# A nanobody on the helices and loop of a bacterial deaminase

The surface this nanobody covers on a bacterial 2-iminobutanoate/2-iminopropanoate deaminase has two parts: a helical face rich in charged and polar side chains, and an adjoining loop that displays alanine, proline and aspartate. All the structures and outcomes described here come from computation, and none has been measured.

Target sequence: MTSPQRVTHDPDWYEPYRISLAIKANGLIFVSGQAGIDERGRTVAPDFETQAHRAFQNVRTVLGGSLADVVKVTIMVTDMSHLDRIVELRSEYFAPPYPADTLVQVAGLAQPDWLIEIDAIAVDPHFGGASV

Starting nanobody: QVQLQESGGGLVQAGGSLRLSCAASGSTDDIVAMGWYRQAPGKQREFVAISVDDYTSYAGSVKGRFTISRDNAKNTVYLQMNSLEPEDTAVYYCNVNIGEDSYWGQGTQVTVSA

The two are predicted to dock like this:
């Protein structure tokens, strides 16, 4: 059993808030919920489409540029009227077999202008690669 | 102070084509995204297409029929609408994101007759 390892990125938009962008542990990568924010933590735009795309892209960035190893996502939105678009967005960012998923409407997120937040669990593709 | 000038709407028969355009003027440094939304009578405004610097995305109902493009020198976004169906009838709104601000056009009517 190895100690949990923090995933790093420069800049780290969550470090000032005492959150790791992600943690690797026991062959899995746990990605903190990502919002539609830039690398300074500022909301990129007021609309759902731009925030949603950026939130997916932030998960991809934290995972090193690929979503292929994602096995579970939780998608939190403030307005479920976007349900049909979220279904389409899953096919833009993931491929079959799609990750397991929870989608919920919440009363609000950590910032009042956030419309969507996405966390993820991925398999670490480099786990257990040592030769016998 | 941003102004949006939309054009290209009108009446067309099913199967026909239209091209919408939207030119942004004024304080247009740092355009993040340009896109199109639409609102049919009695429905909520819905996403159609968006162009960001490194990607485009489409609503499933228009994918393969509509094409978004930008002319960054003119700060203008276009929507080429082919194979139009009566279900495409709506007011189409241009949306432009500049920095943290979002701007909307007045809308242009598209009507597709059977």
């Amino acid at each position: 059993m190895t100690s949990p390892q923090r995933v790093t990125h420069d800049p780290d938009w969550y470090e000032p808030y005492r959150i790791s962008l992600a943690i690797k542990a026991n062959g899995l990568i746990f990605v903190s919920g990502q919002a539609g924010i830039d690398e300074r933590g500022r909301t990129v735009a007021p609309d759902f489409e731009t925030q949603a795309h950026r939130a997916f892209q932030n998960v991809r960035t934290v995972l090193g540029g690929s979503l292929a190893d994602v096995v579970k996502v939780t998608i939190m939105v403030t307005d479920m009227s976007h349900l049909d678009r979220i279904v389409e967005l899953r096919s833009e960012y993931f491929a079959p077999p799609y990750p397991a998923d929870t989608l919920v409407q919440v009363a609000g997120l950590a910032q009042p202008d956030w419309l969507i937040e996405i966390d993820a669990i991925a398999v670490d593709p480099h786990f257990g690669g040592a030769s016998v | 102070q941003v102004q949006l000038q939309e054009s290209g709407g009108g009446l067309v028969q099913a199967g026909g084509s239209l091209r919408l355009s939207c030119a942004a003027s004024g304080s247009t440094d740092d355009i993040v995204a340009m896109g199109w939304y639409r609102q049919a009578p009695g429905k909520q405004r819905e996403f159609v297409a968006i162009s960001v610097d490194d990607y485009t995305s489409y609503a499933g109902s228009v994918k393969g029929r509509f094409t978004i493009s930008r002319d960054n020198a003119k700060n203008t976004v276009y929507l080429q609408m082919n194979s139009l169906e009566p279900e495409d009838t709506a007011v189409y709104y241009c949306n432009v994101n500049i920095g943290e601000d979002s701007y909307w056009g007045q809308g242009t009517q598209v009507t597709v007759s059977a």

Numbering runs sequentially along each chain, without an antibody scheme. At the outset, the nanobody's CDR2 lies on the helices. Its S57 hydrogen-bonds to target H53, R85 and E92, and its Y55 rests against target H53 and Q57. From CDR3, N97 hydrogen-bonds to target D47 and T50. The framework also takes part, with F47 against target E49 and R85, Y37 bonded to target D47, and the G60 backbone bonded to target E88.

All mutations are in the nanobody. Each mutant is built on and compared with the reference, the best design so far, which is initially the starting sequence.

## CDR2 and the base of CDR3

Y58F+N97R is predicted to be strongly deleterious. In the reference, Y58 bonds to target R85 through its backbone, while N97 sits against target A45 and bonds to D47 and T50. The mutant has no reliable pose. Phenylalanine keeps the same backbone, so I suspect arginine is too long for the asparagine's place, but the pair does not separate the two effects.

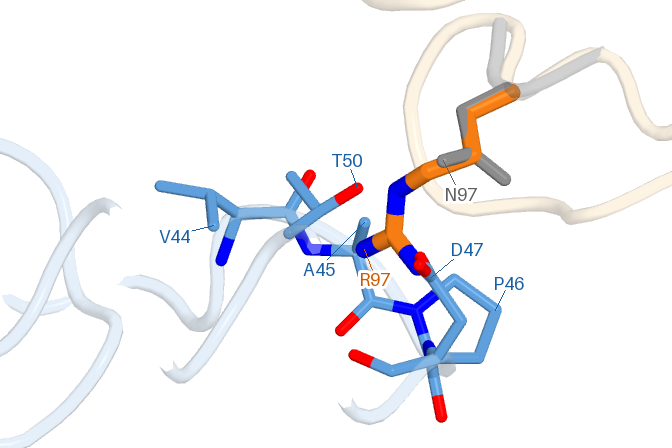
N97R laid onto the reference pose near target A45, D47 and T50, with the old side chain gray, the new one orange and the target's residues blue. Only one of the repeated predictions is pictured each time, with dashes for its possible hydrogen bonds; the text goes by what most predictions agree on, which may be fewer bonds.

With Y55K+N97I, predicted affinity falls sharply. Lysine removes the ring that lies on target H53 and Q57, and isoleucine cannot make the side-chain hydrogen bonds of N97. Either loss could be why the model finds no convincing complex.

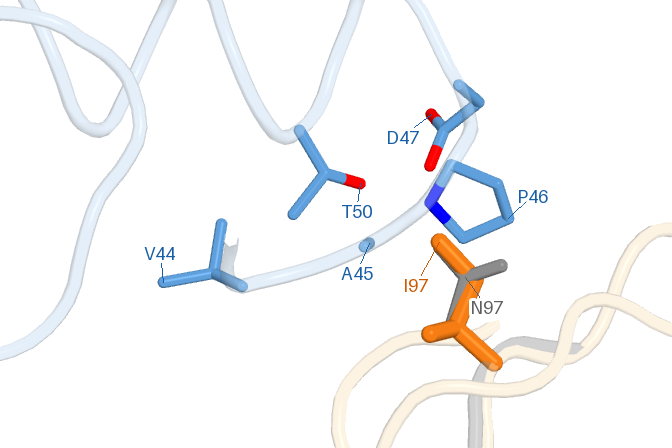
N97I superposed on the reference pose, beside target A45, D47 and T50.

## CDR2 against the helices

Y58I is predicted to be neutral, and the reference stays. The backbone hydrogen bond to target R85 gives way to glancing contact with R85 and E92. Apparently neither that bond nor the tyrosine ring is indispensable.

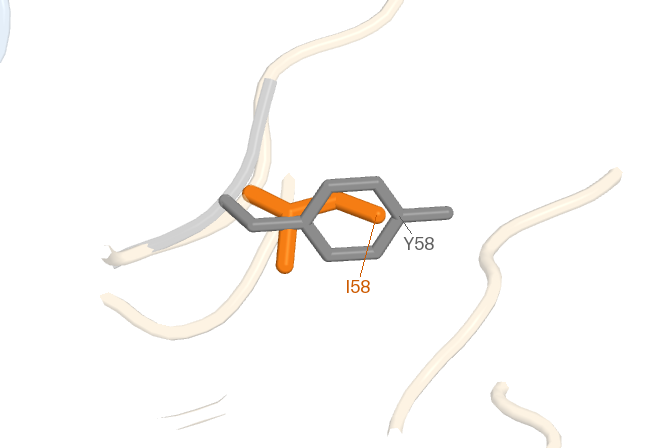
Y58I, with no target residue near enough to be drawn.

A59P is predicted to bind worse. Alanine and proline both only brush target R85 and E88, and nanobody Y55 even gains packing against target Y93, so the contacts do not explain the loss. Proline may constrain the backbone awkwardly just before G60.

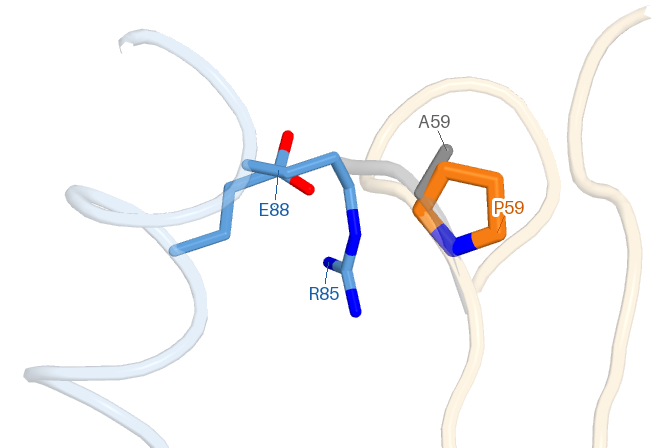
A59P next to target R85 and E88.

For S57L, the predicted loss of affinity is large. The serine is tucked against target H53, hydrogen-bonding to it and to R85 and E92, whereas the leucine mutant cannot be placed with confidence. A hydroxyl can both donate and accept hydrogen bonds, which probably suits this cluster of polar groups in a way that hydrocarbon does not.

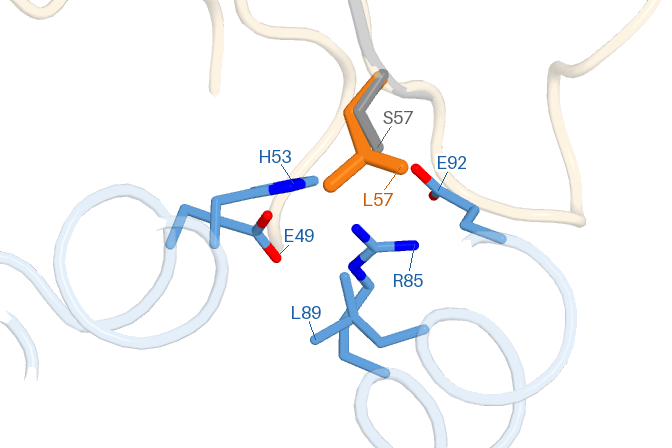
S57L laid onto the reference pose among target E49, H53, R85, L89 and E92.

Y58W is predicted to be deleterious. The backbone bond to target R85 dwindles to a marginal contact. Since isoleucine loses that bond at no evident cost, the bulk of the indole is a likelier cause, perhaps through a shift in CDR2.

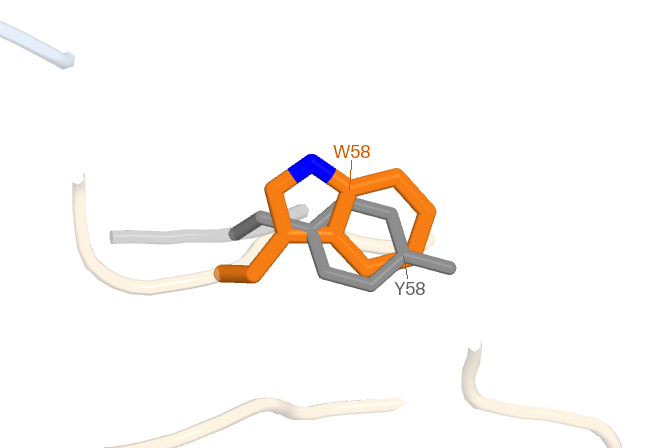
Y58W, with no target residue within drawing distance.

## CDR3 and CDR1 around the target loop

S102Q is predicted to bind better and becomes the reference. Serine lies against target P46 alone, while the longer glutamine reaches D47 as well. Nanobody N97 also gains packing on both residues, suggesting that CDR3 settles more closely onto the loop.

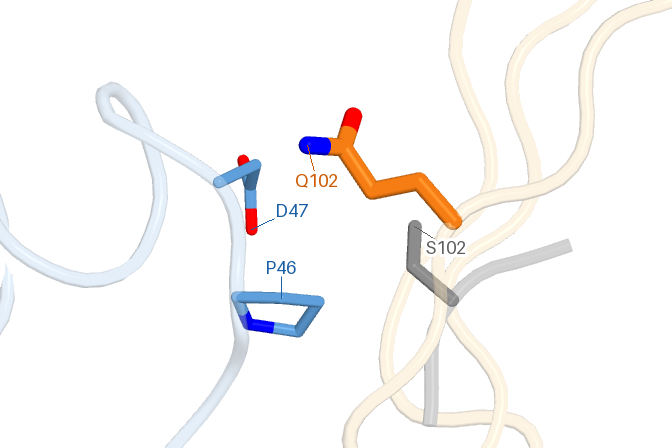
S102Q beside target P46 and D47.

On this reference, A33S makes predicted affinity fall steeply. The alanine, in CDR1, only grazes target T50, and the serine mutant has no dependable pose. So light a contact does not account for so large an effect.

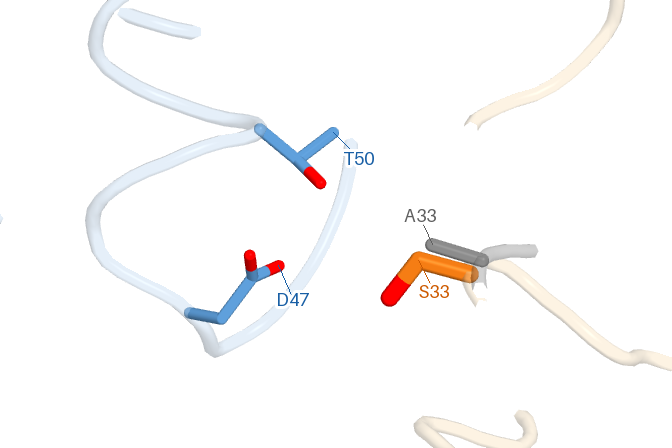
A33S superposed on the reference pose near target D47 and T50.

D101V is predicted to bind far worse. The aspartate is only just in reach of target P46, yet with valine the complex is no longer well defined. The aspartate may matter more to the shape of CDR3 than to direct contact.

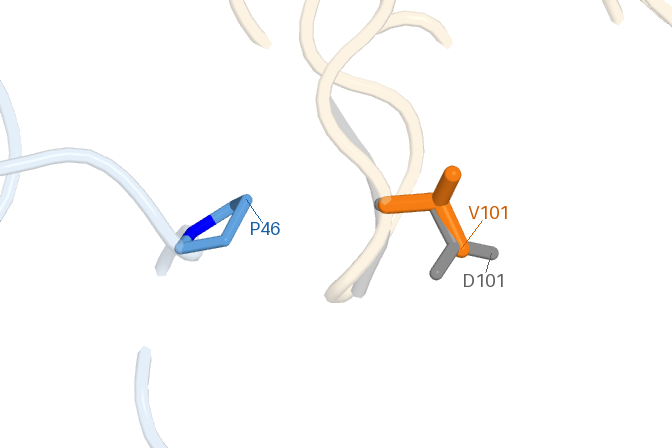
D101V laid onto the reference pose beside target P46.

G99S is predicted to be highly deleterious. The glycine has only a slight contact with target P46, and the mutant yields no credible pose. Glycine allows backbone angles that other residues resist, and CDR3 may need that freedom here.

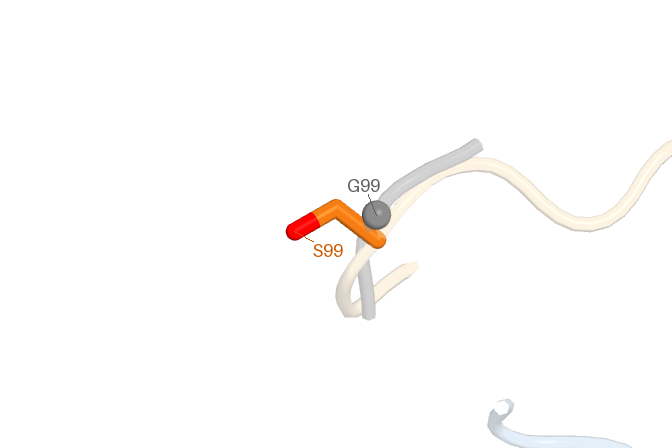
G99S on the reference pose, with no target residue close enough to show.

Predicted affinity drops a long way with V32I. Valine sits against target A45, and adding a single methylene leaves the placement of the nanobody uncertain. I read this as a close fit with little room to spare.

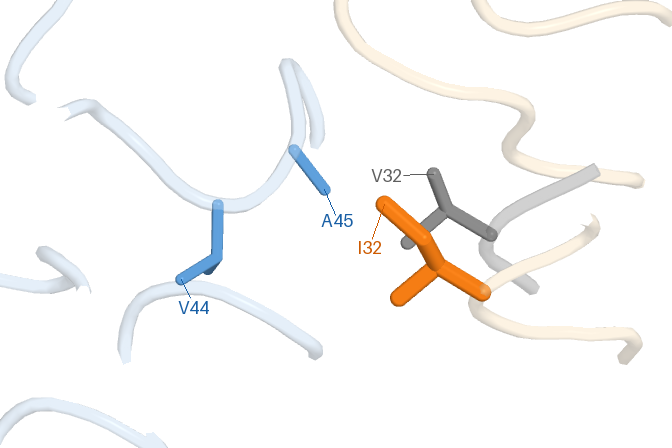
V32I near target V44 and A45.

D101T is predicted to bind much worse. As with valine, a faint contact with target P46 is exchanged for an unreliable pose. Both replacements are uncharged and beta-branched, so either lost charge or altered backbone preference could be responsible. Polarity alone does not seem to be enough.

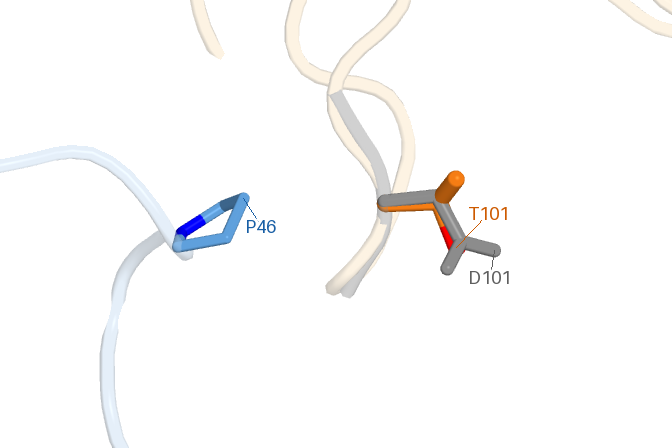
D101T superposed on the reference pose next to target P46.

A33S+E100M is predicted to be severely deleterious. In the reference, A33 and E100 are at the fringes of target T50 and P46 respectively, and the mutant has no trustworthy pose to compare. A33S already has this effect alone on the same reference, so we learn little about methionine.

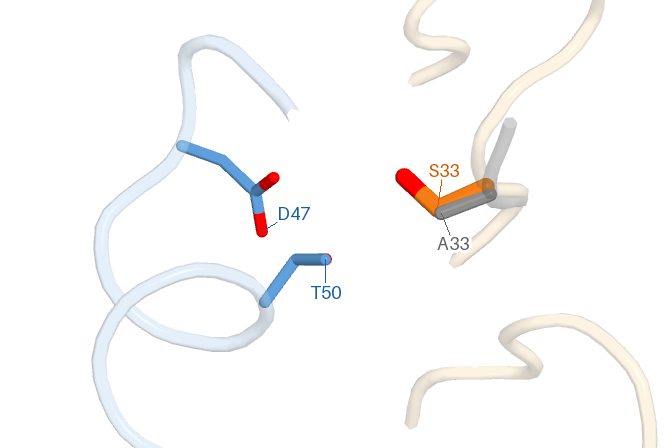
A33S, from the double mutant, laid onto the reference pose near target D47 and T50.

## Across the loop and the helical face

T56L+E100M is predicted to be beneficial, and both mutations pass into the reference. Where glutamate hardly meets target P46, methionine stretches across T43, A45, P46 and D113. A flexible, uncharged chain plausibly suits this largely nonpolar patch, and it avoids placing a carboxylate near target D113. Position 56 goes from no stable contact to a light touch on target E92.

The rest of the interface adjusts too. Nanobody V52 now packs against target T50 and H53, and Y55 bonds to target E92. Meanwhile N97 gives up its packing on target P46 and D47, and Q102 its packing on D47. The methionine's contacts are the most conspicuous change, but this comparison cannot divide the credit between the mutations.

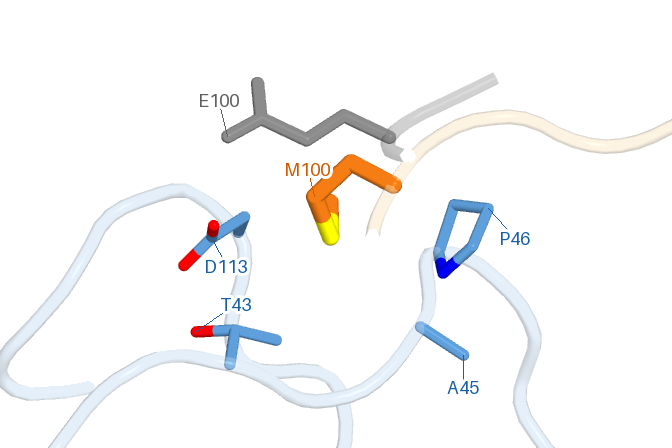
E100M with target T43, A45, P46 and D113.

With M100L, predicted affinity falls. Leucine holds on to target T43 and A45 but loses P46 and D113, and nanobody V52 comes off target H53. Both side chains are hydrophobic, so the advantage of methionine probably lies in its longer, unbranched shape.

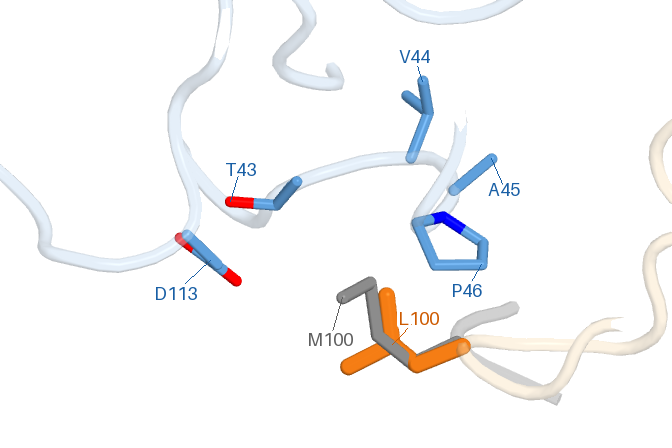
M100L beside target T43, A45, P46 and D113.

A59H+Q102L is predicted to bind worse. Histidine skims target R85 and E88 just as alanine does, and leucine lies on target P46 just as glutamine does. The contacts offer no explanation, and neither mutation can be singled out.

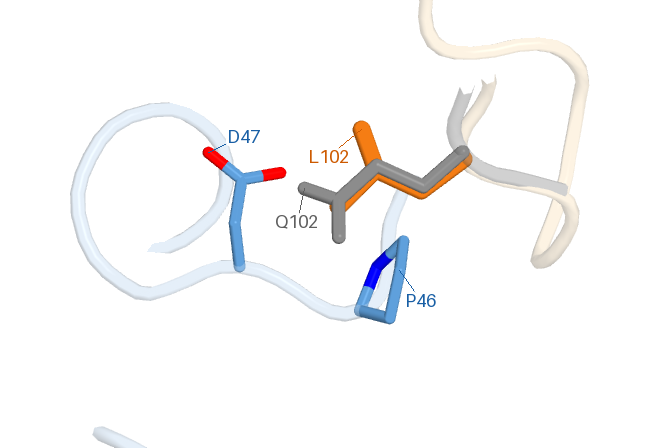
Q102L near target P46 and D47.

S57A is predicted to be very deleterious. It removes just the hydroxyl from the serine that bonds to target H53, R85 and E92, and the model no longer settles on a pose. Crowding might have explained the leucine result, but it cannot explain this one. The common factor is most likely the lost hydrogen bonding.

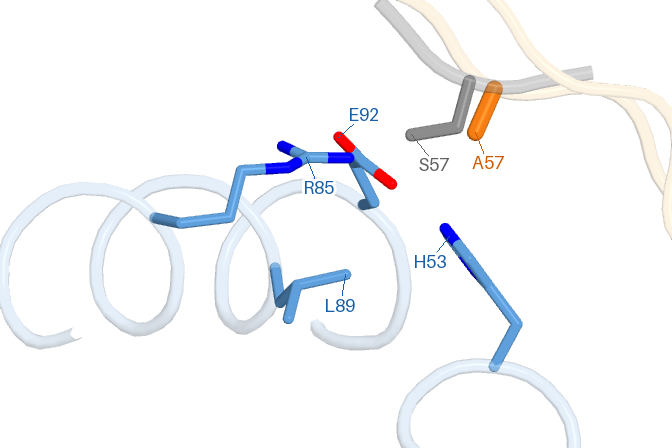
S57A among target H53, R85, L89 and E92.

On the reference that now carries L56 and M100, A33S is predicted to bind better, and it is kept. Alanine here already packs against target T50, and serine preserves that packing while adding a hydrogen bond. Nanobody N97 loses its own bond to T50 and regains packing on target P46, so S33 appears to take over as the threonine's partner.

This mutant differs from the earlier A33S+E100M mutant only by T56L. Leucine 56 therefore matters to the prediction when S33 is present, despite its slight contact, perhaps by helping to seat the nanobody so that the hydroxyl meets its partner.

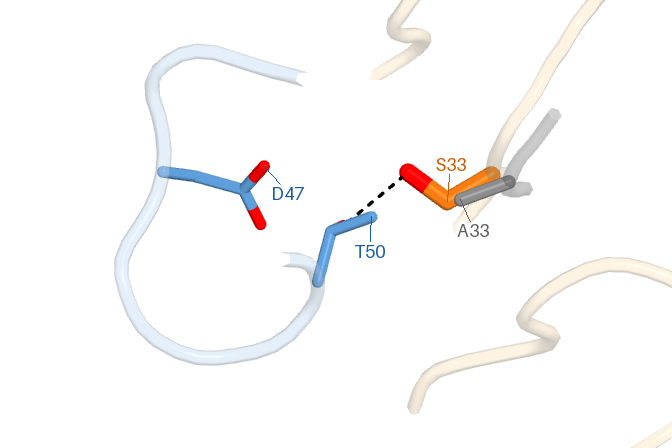
A33S beside target D47 and T50.

## The assembled interface

The best design overall carries A33S+T56L+M100 in place of the original A33, T56 and E100, together with S102Q. It is predicted to bind far better than the starting nanobody, and its interface is modelled with confidence.

Final nanobody: QVQLQESGGGLVQAGGSLRLSCAASGSTDDIVSMGWYRQAPGKQREFVAISVDDYLSYAGSVKGRFTISRDNAKNTVYLQMNSLEPEDTAVYYCNVNIGMDQYWGQGTQVTVSA

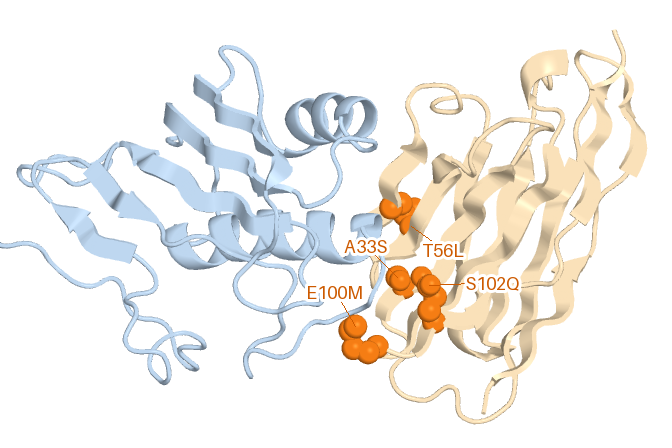
The whole final complex, with the target pale blue, the nanobody pale orange and the side chains that differ from the start as orange spheres.

## What this target wants

On the helical face, the predictions favor a small hydroxyl side chain at nanobody position 57, bonded to target H53, R85 and E92. Around it, the nanobody's Y55 lies on target H53 and Y93 and bonds to E92, while its F47, I50 and V52 cover target E49, T50, H53 and R85 between them. Backbone bonds from nanobody Y58 and G60 reach target R85 and E88. Serine at position 33 is favored as a partner for target T50, but only in the design that also has L56 and M100.

On the loop, the predictions favor a long, flexible, nonpolar side chain at nanobody position 100, with methionine spanning target T43, A45, P46 and D113 more fully than leucine. Glutamine is preferred to serine at position 102, against target P46. N97 supplies a compact amide for target D47 and is worth retaining, although it is only ever replaced alongside another mutation.

The changes to avoid are loss of the hydroxyl at nanobody position 57, extra bulk at 32, tryptophan at 58 and proline at 59. G99 and D101 are also best left alone: they hardly contact the target, yet each replacement tried carries a large predicted penalty.